The target is a MarR family EPS-associated transcriptional regulator from Sphingomonadales: MARLSERESLDYELMLLLEQNPELSQRELSRRLGISLGRVNYCLQALAAKGWVKLENFRQSSHKQRYIYALTPDGIASKGAMTGRFLKRKLAEYDHLKAQIALLERELPKRGGDAK

The starting binder is a nanobody: QVQLVESGGGSVQAGGSLRLSCAASGNISSLYAMGWFRQGPGKEREGVASIDLEDGETYYTDSVKGRFTISQDNAKNTIYLQMNSLKPEDTAMYFCAGSLSEDGLIGNIQMVTYWGRGTQVTVSS

The two are predicted to dock like this:
């Protein structure tokens, strides 16, 4: 089973955030994911083209409009189908970090001195 | 109420450049984002570029990245689209768009509150 690509992982994270917080705007998603507003906008349009999210008008007046992206039933199903591959990516990241920590620990002085 | 007026369209040979302008008037303090859409013959209107009027964040569709640049003037009532390395497939009616939504960039045609009348761009080979 192949793990998700970086782009697929971003798609999953967006859908996960929207599932947990259905009223987040592009700007709020940008802040939570730590990516640019332009990149969030691009990814949401790609998800909308797949039919996995749709734009909803949340509140309307002549001076203010609020738009959010909501998961569709297809989006929920597709996110569910991606969950195992997302977990596999996260486990690989964990293994990499674990190896980096082990390398750094070897660069530290021995604890308790050289009693061996 | 906001009025959008485009200018700068015309005919150009492939490889050439054009600069479109869109001047906003009326209650312009209510706009949070502006952008450009285009509609080619027999095609649906598609987004080209958008700019957030407050922080200057931008978005471009893939087919124009690296060739087109959206920008705004200091007063934030006029946006521009600098179009370089023009191709015949860029031929379309270009529409200025404005949005009252503070939630982000104009990523979907549904977010558009105000349309300009459009300006024609024709690129010949």
């Amino acid at each position: 089973m192949a793990r998700l690509s970086e782009r697929e992982s971003l798609d999953y994270e967006l859908m996960l955030l929207l599932e947990q917080n259905p009223e987040l705007s592009q700007r709020e998603l940008s802040r939570r994911l730590g990516i640019s507003l332009g990149r969030v906008n691009y990814c949401l349009q790609a998800l909308a083209a797949k039919g996995w999210v749709k734009l909803e008008n949340f509140r309307q007046s002549s001076h203010k409009q609020r738009y959010i992206y909501a998961l569709t039933p297809d989006g929920i199903a597709s996110k569910g189908a991606m969950t195992g591959r997302f977990l596999k990516r996260k486990l690989a990241e964990y293994d990499h970090l674990k190896a980096q920590i082990a390398l750094l620990e070897r660069e530290l002085p021995k604890r308790g001195g050289d009693a061996k | 109420q906001v009025q959008l007026v485009e200018s700068g369209g015309g005919s150009v040979q492939a490889g050439g450049s054009l600069r479109l302008s869109c001047a906003a008037s009326g209650n312009i303090s209510s706009l949070y984002a502006m952008g450009w859409f285009r509609q080619g013959p027999g095609k649906e209107r598609e987004g080209v570029a958008s700019i957030d009027l407050e922080d200057g964040e931008t978005y471009y569709t893939d087919s124009v990245k690296g060739r087109f640049t959206i920008s705004q003037d200091n007063a934030k009532n006029t946006i521009y689209l600098q179009m370089n390395s023009l191709k015949p497939e860029d031929t379309a009616m270009y529409f200025c768009a404005g949005s009252l939504s503070e939630d982000g960039l104009i990523g979907n045609i549904q977010m558009v509150t105000y349309w300009g009348r459009g300006t024609q761009v024709t690129v010949s080979s």

The site spans target helices bearing Gln26, Arg27, Leu37, Asn41, Tyr42 and Gln45, and strands bearing Leu55, Lys64, Arg66 and Tyr67. The nanobody meets it mainly through its CDR2 and CDR3 loops. Numbering is sequential along each chain, not an antibody scheme.

All structures and binding effects here are computed, not measured. Each variant is built on and compared with the baseline, the best design so far.

## Leu105Met

Leu105 in CDR3 rests against target Leu37 and Asn41, and its backbone hydrogen-bonds to target Gln26. What does methionine do here?

Prediction: The variant is predicted to bind more weakly and is dropped. No reliable binding arrangement emerges; leucine's branched shape may fit better.

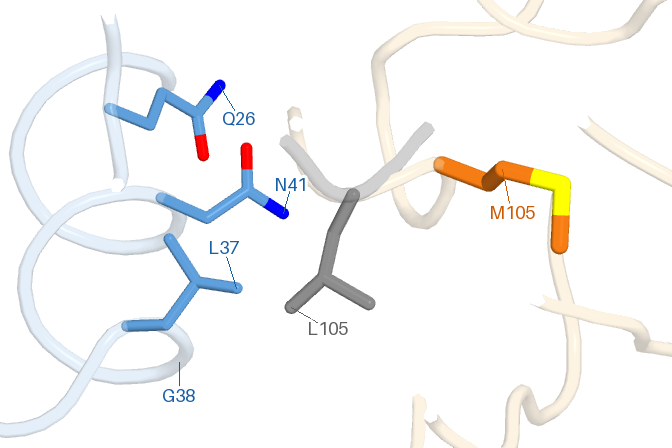
Leu105Met, with the old side chain gray, the new one orange, and target Gln26, Leu37 and Asn41 blue. Dashes in these pictures mark polar contacts in a single prediction; only those that persist from model to model count as bonds in the text.

## Gly104Leu

Gly104 in CDR3 grazes target Gln26, Arg27 and Leu37. What happens with leucine?

Prediction: Predicted affinity decreases, so glycine stays. The complex is uncertain, but the loop may lack room for a side chain or need glycine's flexibility.

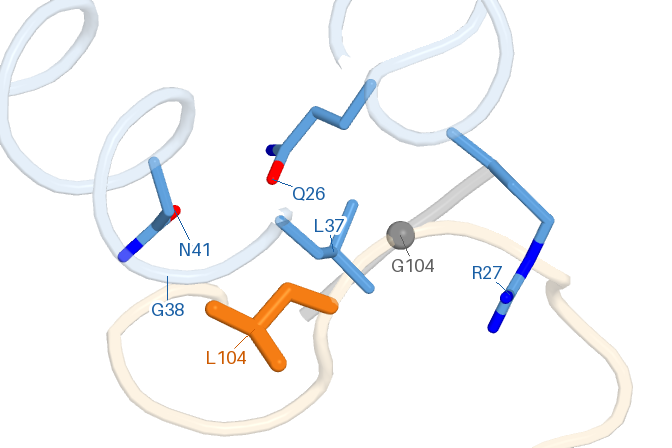
Gly104Leu beside target Gln26, Arg27 and Leu37.

## Glu54Gln

Glu54 in CDR2 has no consistent target contact. Does removing its charge matter?

Prediction: Predicted affinity increases, and Gln54 joins the baseline. It only brushes target Arg27, too little to explain the gain.

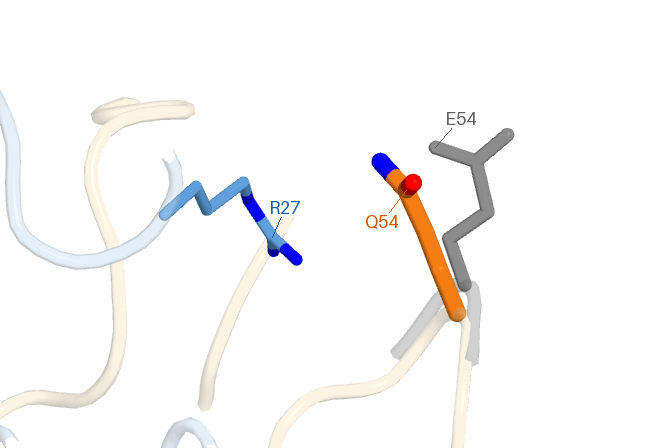
Glu54Gln with target Arg27.

## Asp103Leu and Gly107Glu

In CDR3, Asp103 touches target Ser25, forms a salt bridge with target Arg66, and hydrogen-bonds to the target backbone at Gln26, Arg27 and Tyr67. The backbone of binder Gly107 bonds to target Gln45. What if both change?

Prediction: The pair is predicted to bind far more weakly and is discarded. The binder cannot be placed reliably. Losing the salt bridge is a plausible cause, though the two effects cannot be separated.

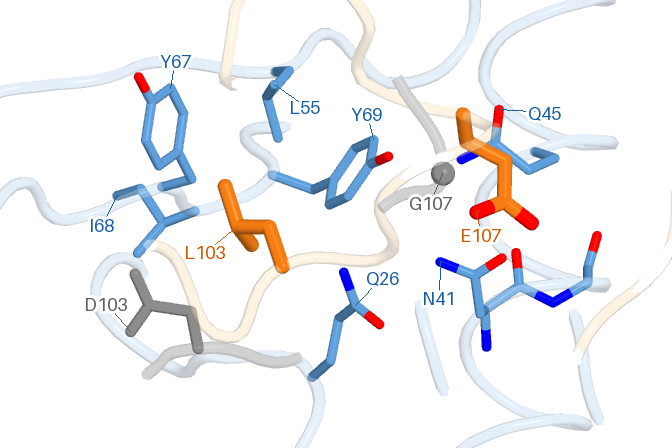
Asp103Leu and Gly107Glu overlaid on the baseline pose, with target Gln26, Gln45 and Tyr67.

## Leu105Lys

How does lysine compare with Leu105 against target Leu37 and Asn41?

Prediction: Predicted affinity decreases sharply, and leucine remains. The new contacts are uncertain; a charge probably sits poorly against nonpolar target Leu37.

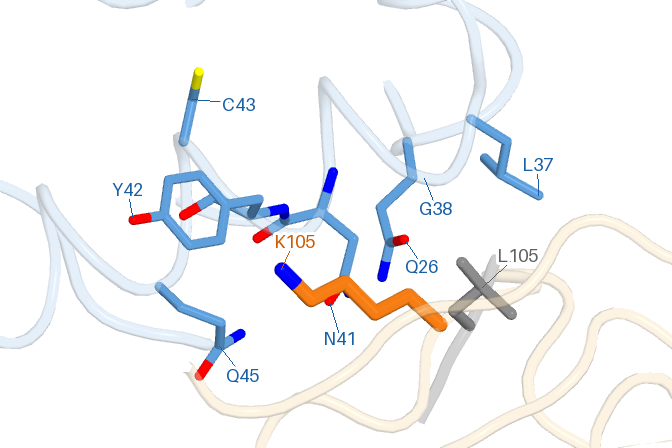
Leu105Lys overlaid on the baseline pose, with target Gln26, Leu37 and Asn41.

## Leu100Glu

Leu100 in CDR3 makes no lasting contact with the target. What does glutamate do there?

Prediction: This variant is predicted to bind more tightly and becomes the baseline. Glu100 also lacks a steady partner, but binder Gln110 gains a hydrogen bond to target Asn57, while binder Gly107 loses its bond to target Gln45. The benefit may be indirect, through a shift in the loop.

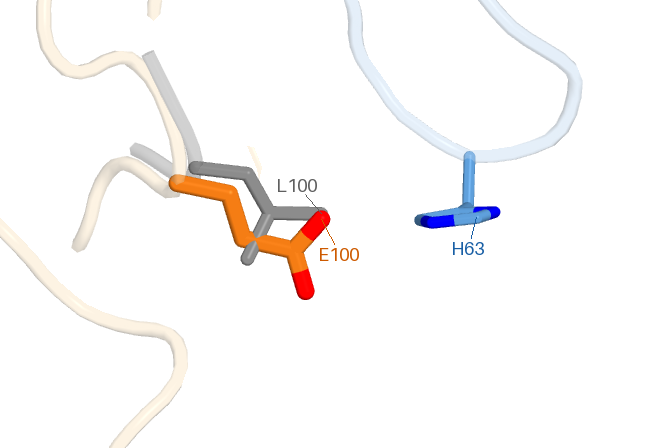
Leu100Glu with target His63.

## Tyr59Val

Tyr59 in CDR2 lies against target Asn41, Tyr42 and Gln45, hydrogen-bonding to the last. How does the smaller valine fare?

Prediction: Predicted affinity decreases greatly, leaving the baseline unchanged. No dependable complex emerges, perhaps because valine lacks the ring's reach and its hydroxyl.

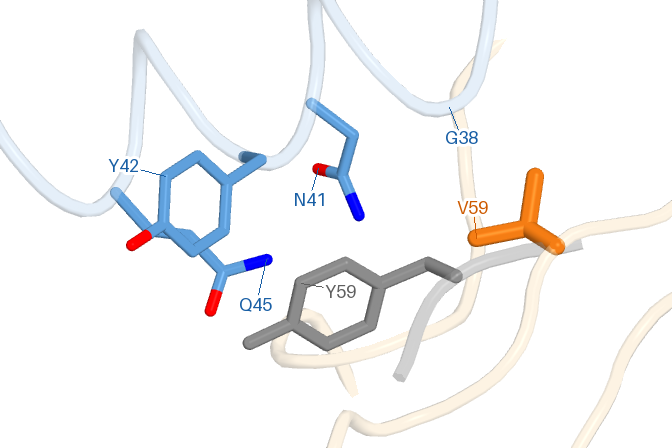
Tyr59Val beside target Asn41, Tyr42 and Gln45.

## Ser101Asp and Asn108Asp

In CDR3, Ser101 touches target Tyr67 and Asn108 touches target Leu55. What follows when both become aspartate?

Prediction: The variant is predicted to bind more weakly and is set aside. Asp101 hydrogen-bonds to the backbone of target Tyr67, and Asp108 still meets target Leu55. Binder Asp103, however, loses its contacts with target Tyr67 and its backbone bond to target Gln26. Asp101 may compete with it, though neither substitution is isolated here.

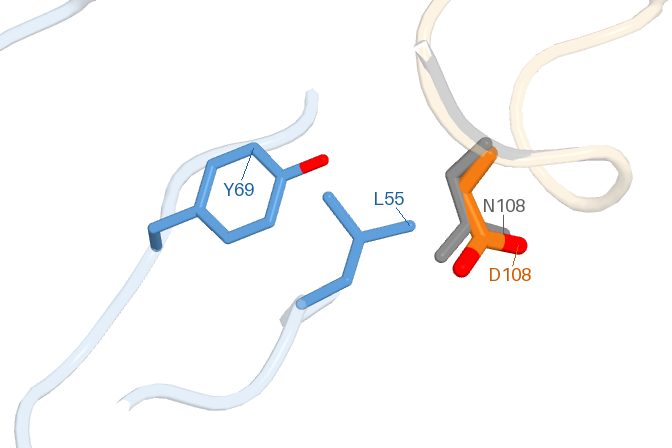
Asn108Asp with target Leu55 and Tyr69.

## Leu105Met on the current baseline

With Gln54 and Glu100 in the binder, Leu105 still contacts target Gln26, Leu37 and Asn41. How does methionine fare in this setting?

Prediction: It is predicted to bind much more weakly and is not kept. The placement is again unreliable, and the result suggests that hydrophobicity alone is insufficient here.

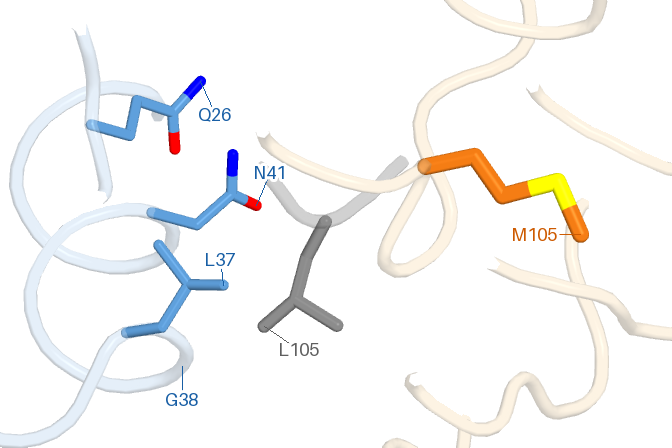
Leu105Met near target Gln26, Leu37 and Asn41.

## Leu105Gly

Leu105 meets target Gln26 through its backbone and nestles against target Leu37 and Asn41. What if its side chain is removed?

Prediction: A large decrease in predicted affinity keeps leucine in place. The contacts are unresolved, but glycine probably sacrifices packing and loosens the loop.

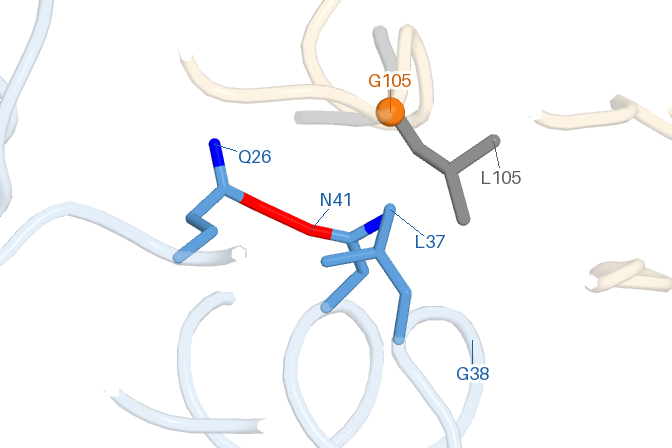
Leu105Gly with target Gln26, Leu37 and Asn41.

## Tyr59Val and Ser101Asp

Binder Tyr59 covers target Asn41, Tyr42 and Gln45, while binder Ser101 meets target Tyr67. What do valine and aspartate do together?

Prediction: Predicted affinity decreases steeply, and the baseline stands. No trustworthy arrangement appears, as with Val59 alone, so Asp101 seems not to compensate.

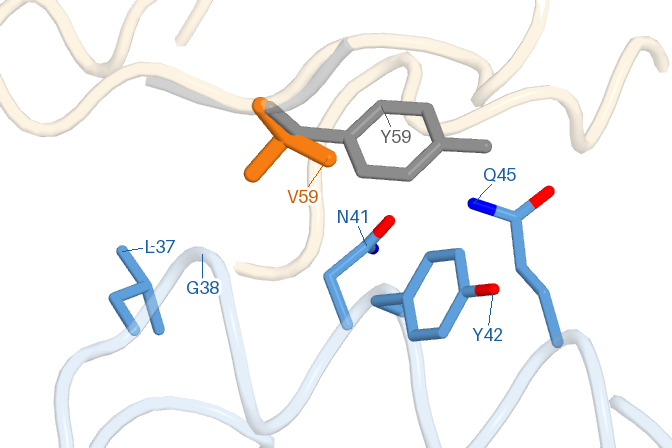
Tyr59Val overlaid on the baseline pose, with target Asn41, Tyr42 and Gln45.

## Tyr59Val and Asn108Asp

Binder Tyr59 has those same helix contacts, and binder Asn108 leans on target Leu55. How does this pairing behave?

Prediction: The pair is predicted to bind more tightly, and both substitutions enter the baseline. Val59 keeps target Asn41 and Tyr42 but not Gln45, and Asp108 stays against target Leu55. Binder framework Lys65 now touches target Tyr42, while binder Asp55 loses its salt bridge to target Arg27.

Only Asp108 distinguishes this variant from Tyr59Val alone, so it makes the difference alongside valine, although its own contacts do not show why. The binder may settle differently on the target.

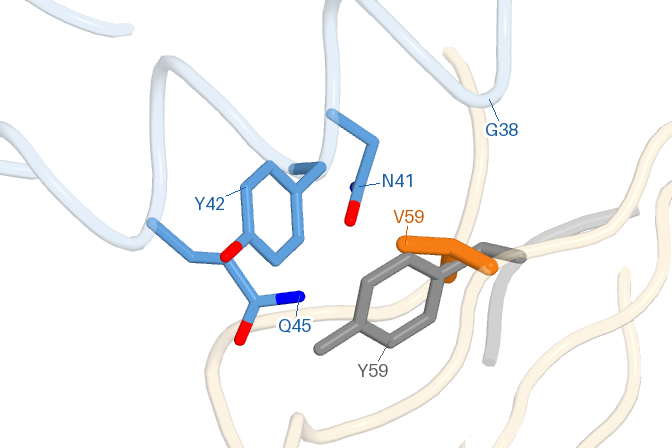
Tyr59Val near target Asn41, Tyr42 and Gln45.

## Ser101Phe and Leu105Gly

Binder Ser101 touches target Tyr67. Binder Leu105 rests on target Leu37 and Asn41, its backbone now bonding to both Gln26 and Asn41. What if the first grows and the second shrinks?

Prediction: The variant is predicted to bind far more weakly and is dropped. Its contacts cannot be assigned. Gly105 could suffice to explain this, given its earlier result, leaving the effect of Phe101 unknown.

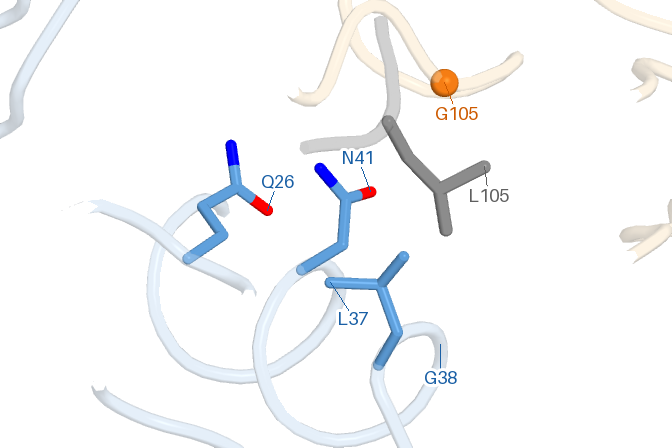
Leu105Gly beside target Gln26, Leu37 and Asn41.

## Met111Leu

Met111 in CDR3 lies against target Leu55 and Tyr67. What does leucine change?

Prediction: Predicted affinity decreases greatly, so methionine stays. Leu111 touches the same residues and binder Asp55 regains its salt bridge, but binder Asp103 stops packing against target Tyr67 and binder Gln110 loses its bond to target Asn57. The branched side chain may displace its neighbours.

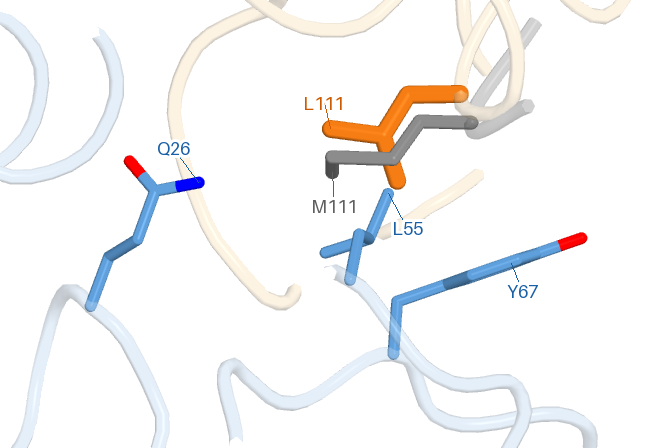
Met111Leu with target Gln26, Leu55 and Tyr67.

## Asp103Tyr

Binder Asp103 pairs with target Arg66 and bonds to the target backbone at Gln26, Arg27 and Tyr67. How does an aromatic ring compare?

Prediction: The variant is predicted to bind much more weakly, and aspartate is retained. Tyr103 touches target Ser25, Gln26, Tyr67 and Tyr69, but of the polar links only the Gln26 bond survives. Binder Glu102 and Gln110 lose hydrogen bonds to target Arg27 and Asn57, respectively, though binder Asp55 regains its salt bridge. Packing apparently cannot replace the polar network.

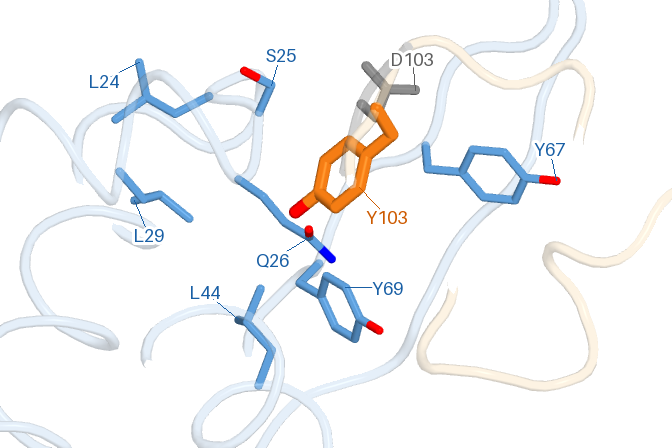
Asp103Tyr among target Ser25, Gln26, Tyr67 and Tyr69.

## Tyr32Val

Tyr32 in CDR1 only skims target Arg27. What happens with valine?

Prediction: Predicted affinity decreases sharply, so tyrosine stays. Val32 also skims target Arg27, while binder Gln110 loses its bond to target Asn57. Direct contacts do not explain the drop; the ring may support CDR3.

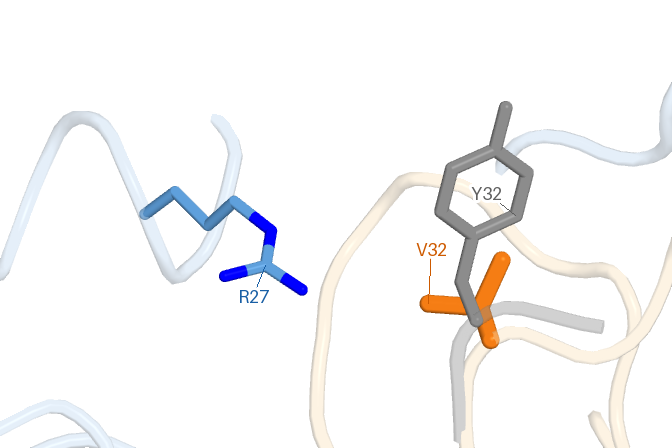
Tyr32Val with target Arg27.

## What this target wants

The best design carries Glu54Gln, Tyr59Val, Leu100Glu and Asn108Asp. It has a confidently modelled interface and is predicted to bind far more tightly than the start: QVQLVESGGGSVQAGGSLRLSCAASGNISSLYAMGWFRQGPGKEREGVASIDLQDGETVYTDSVKGRFTISQDNAKNTIYLQMNSLKPEDTAMYFCAGSESEDGLIGDIQMVTYWGRGTQVTVSS

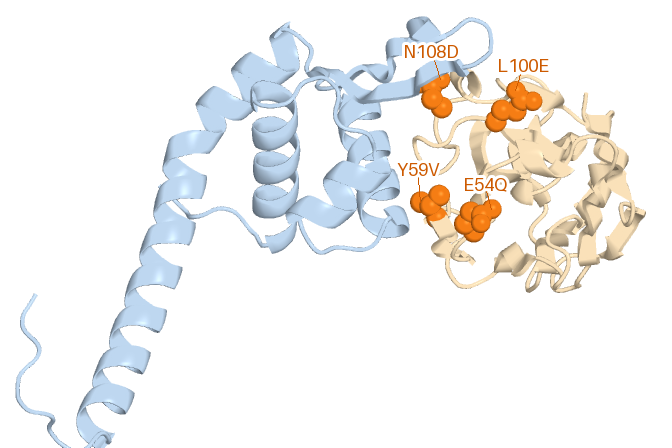
The final complex, with the target pale blue, the binder pale orange and the substituted side chains as orange spheres.

The predictions favor acidic binder residues facing the target's positive charges: Asp52 at target Arg27, Glu102 at target Lys64 and Asp103 at target Arg66. In CDR3 they also favor glycine at 104, leucine at 105 against target Leu37 and Asn41, and flexible methionine at 111 against target Leu55 and Tyr67. The hydrogen bond from binder Gln110 to target Asn57 appears worth preserving, as does binder Tyr32.

Away from steady contacts, the binder does better with Gln54 and Glu100. Its Val59, against target Asn41 and Tyr42, is favored only with Asp108; otherwise tyrosine is preferred. The predictions argue against bulk at binder positions 103 and 104, against methionine, lysine or glycine at 105, and against assuming that a conservative substitution such as Met111Leu is harmless.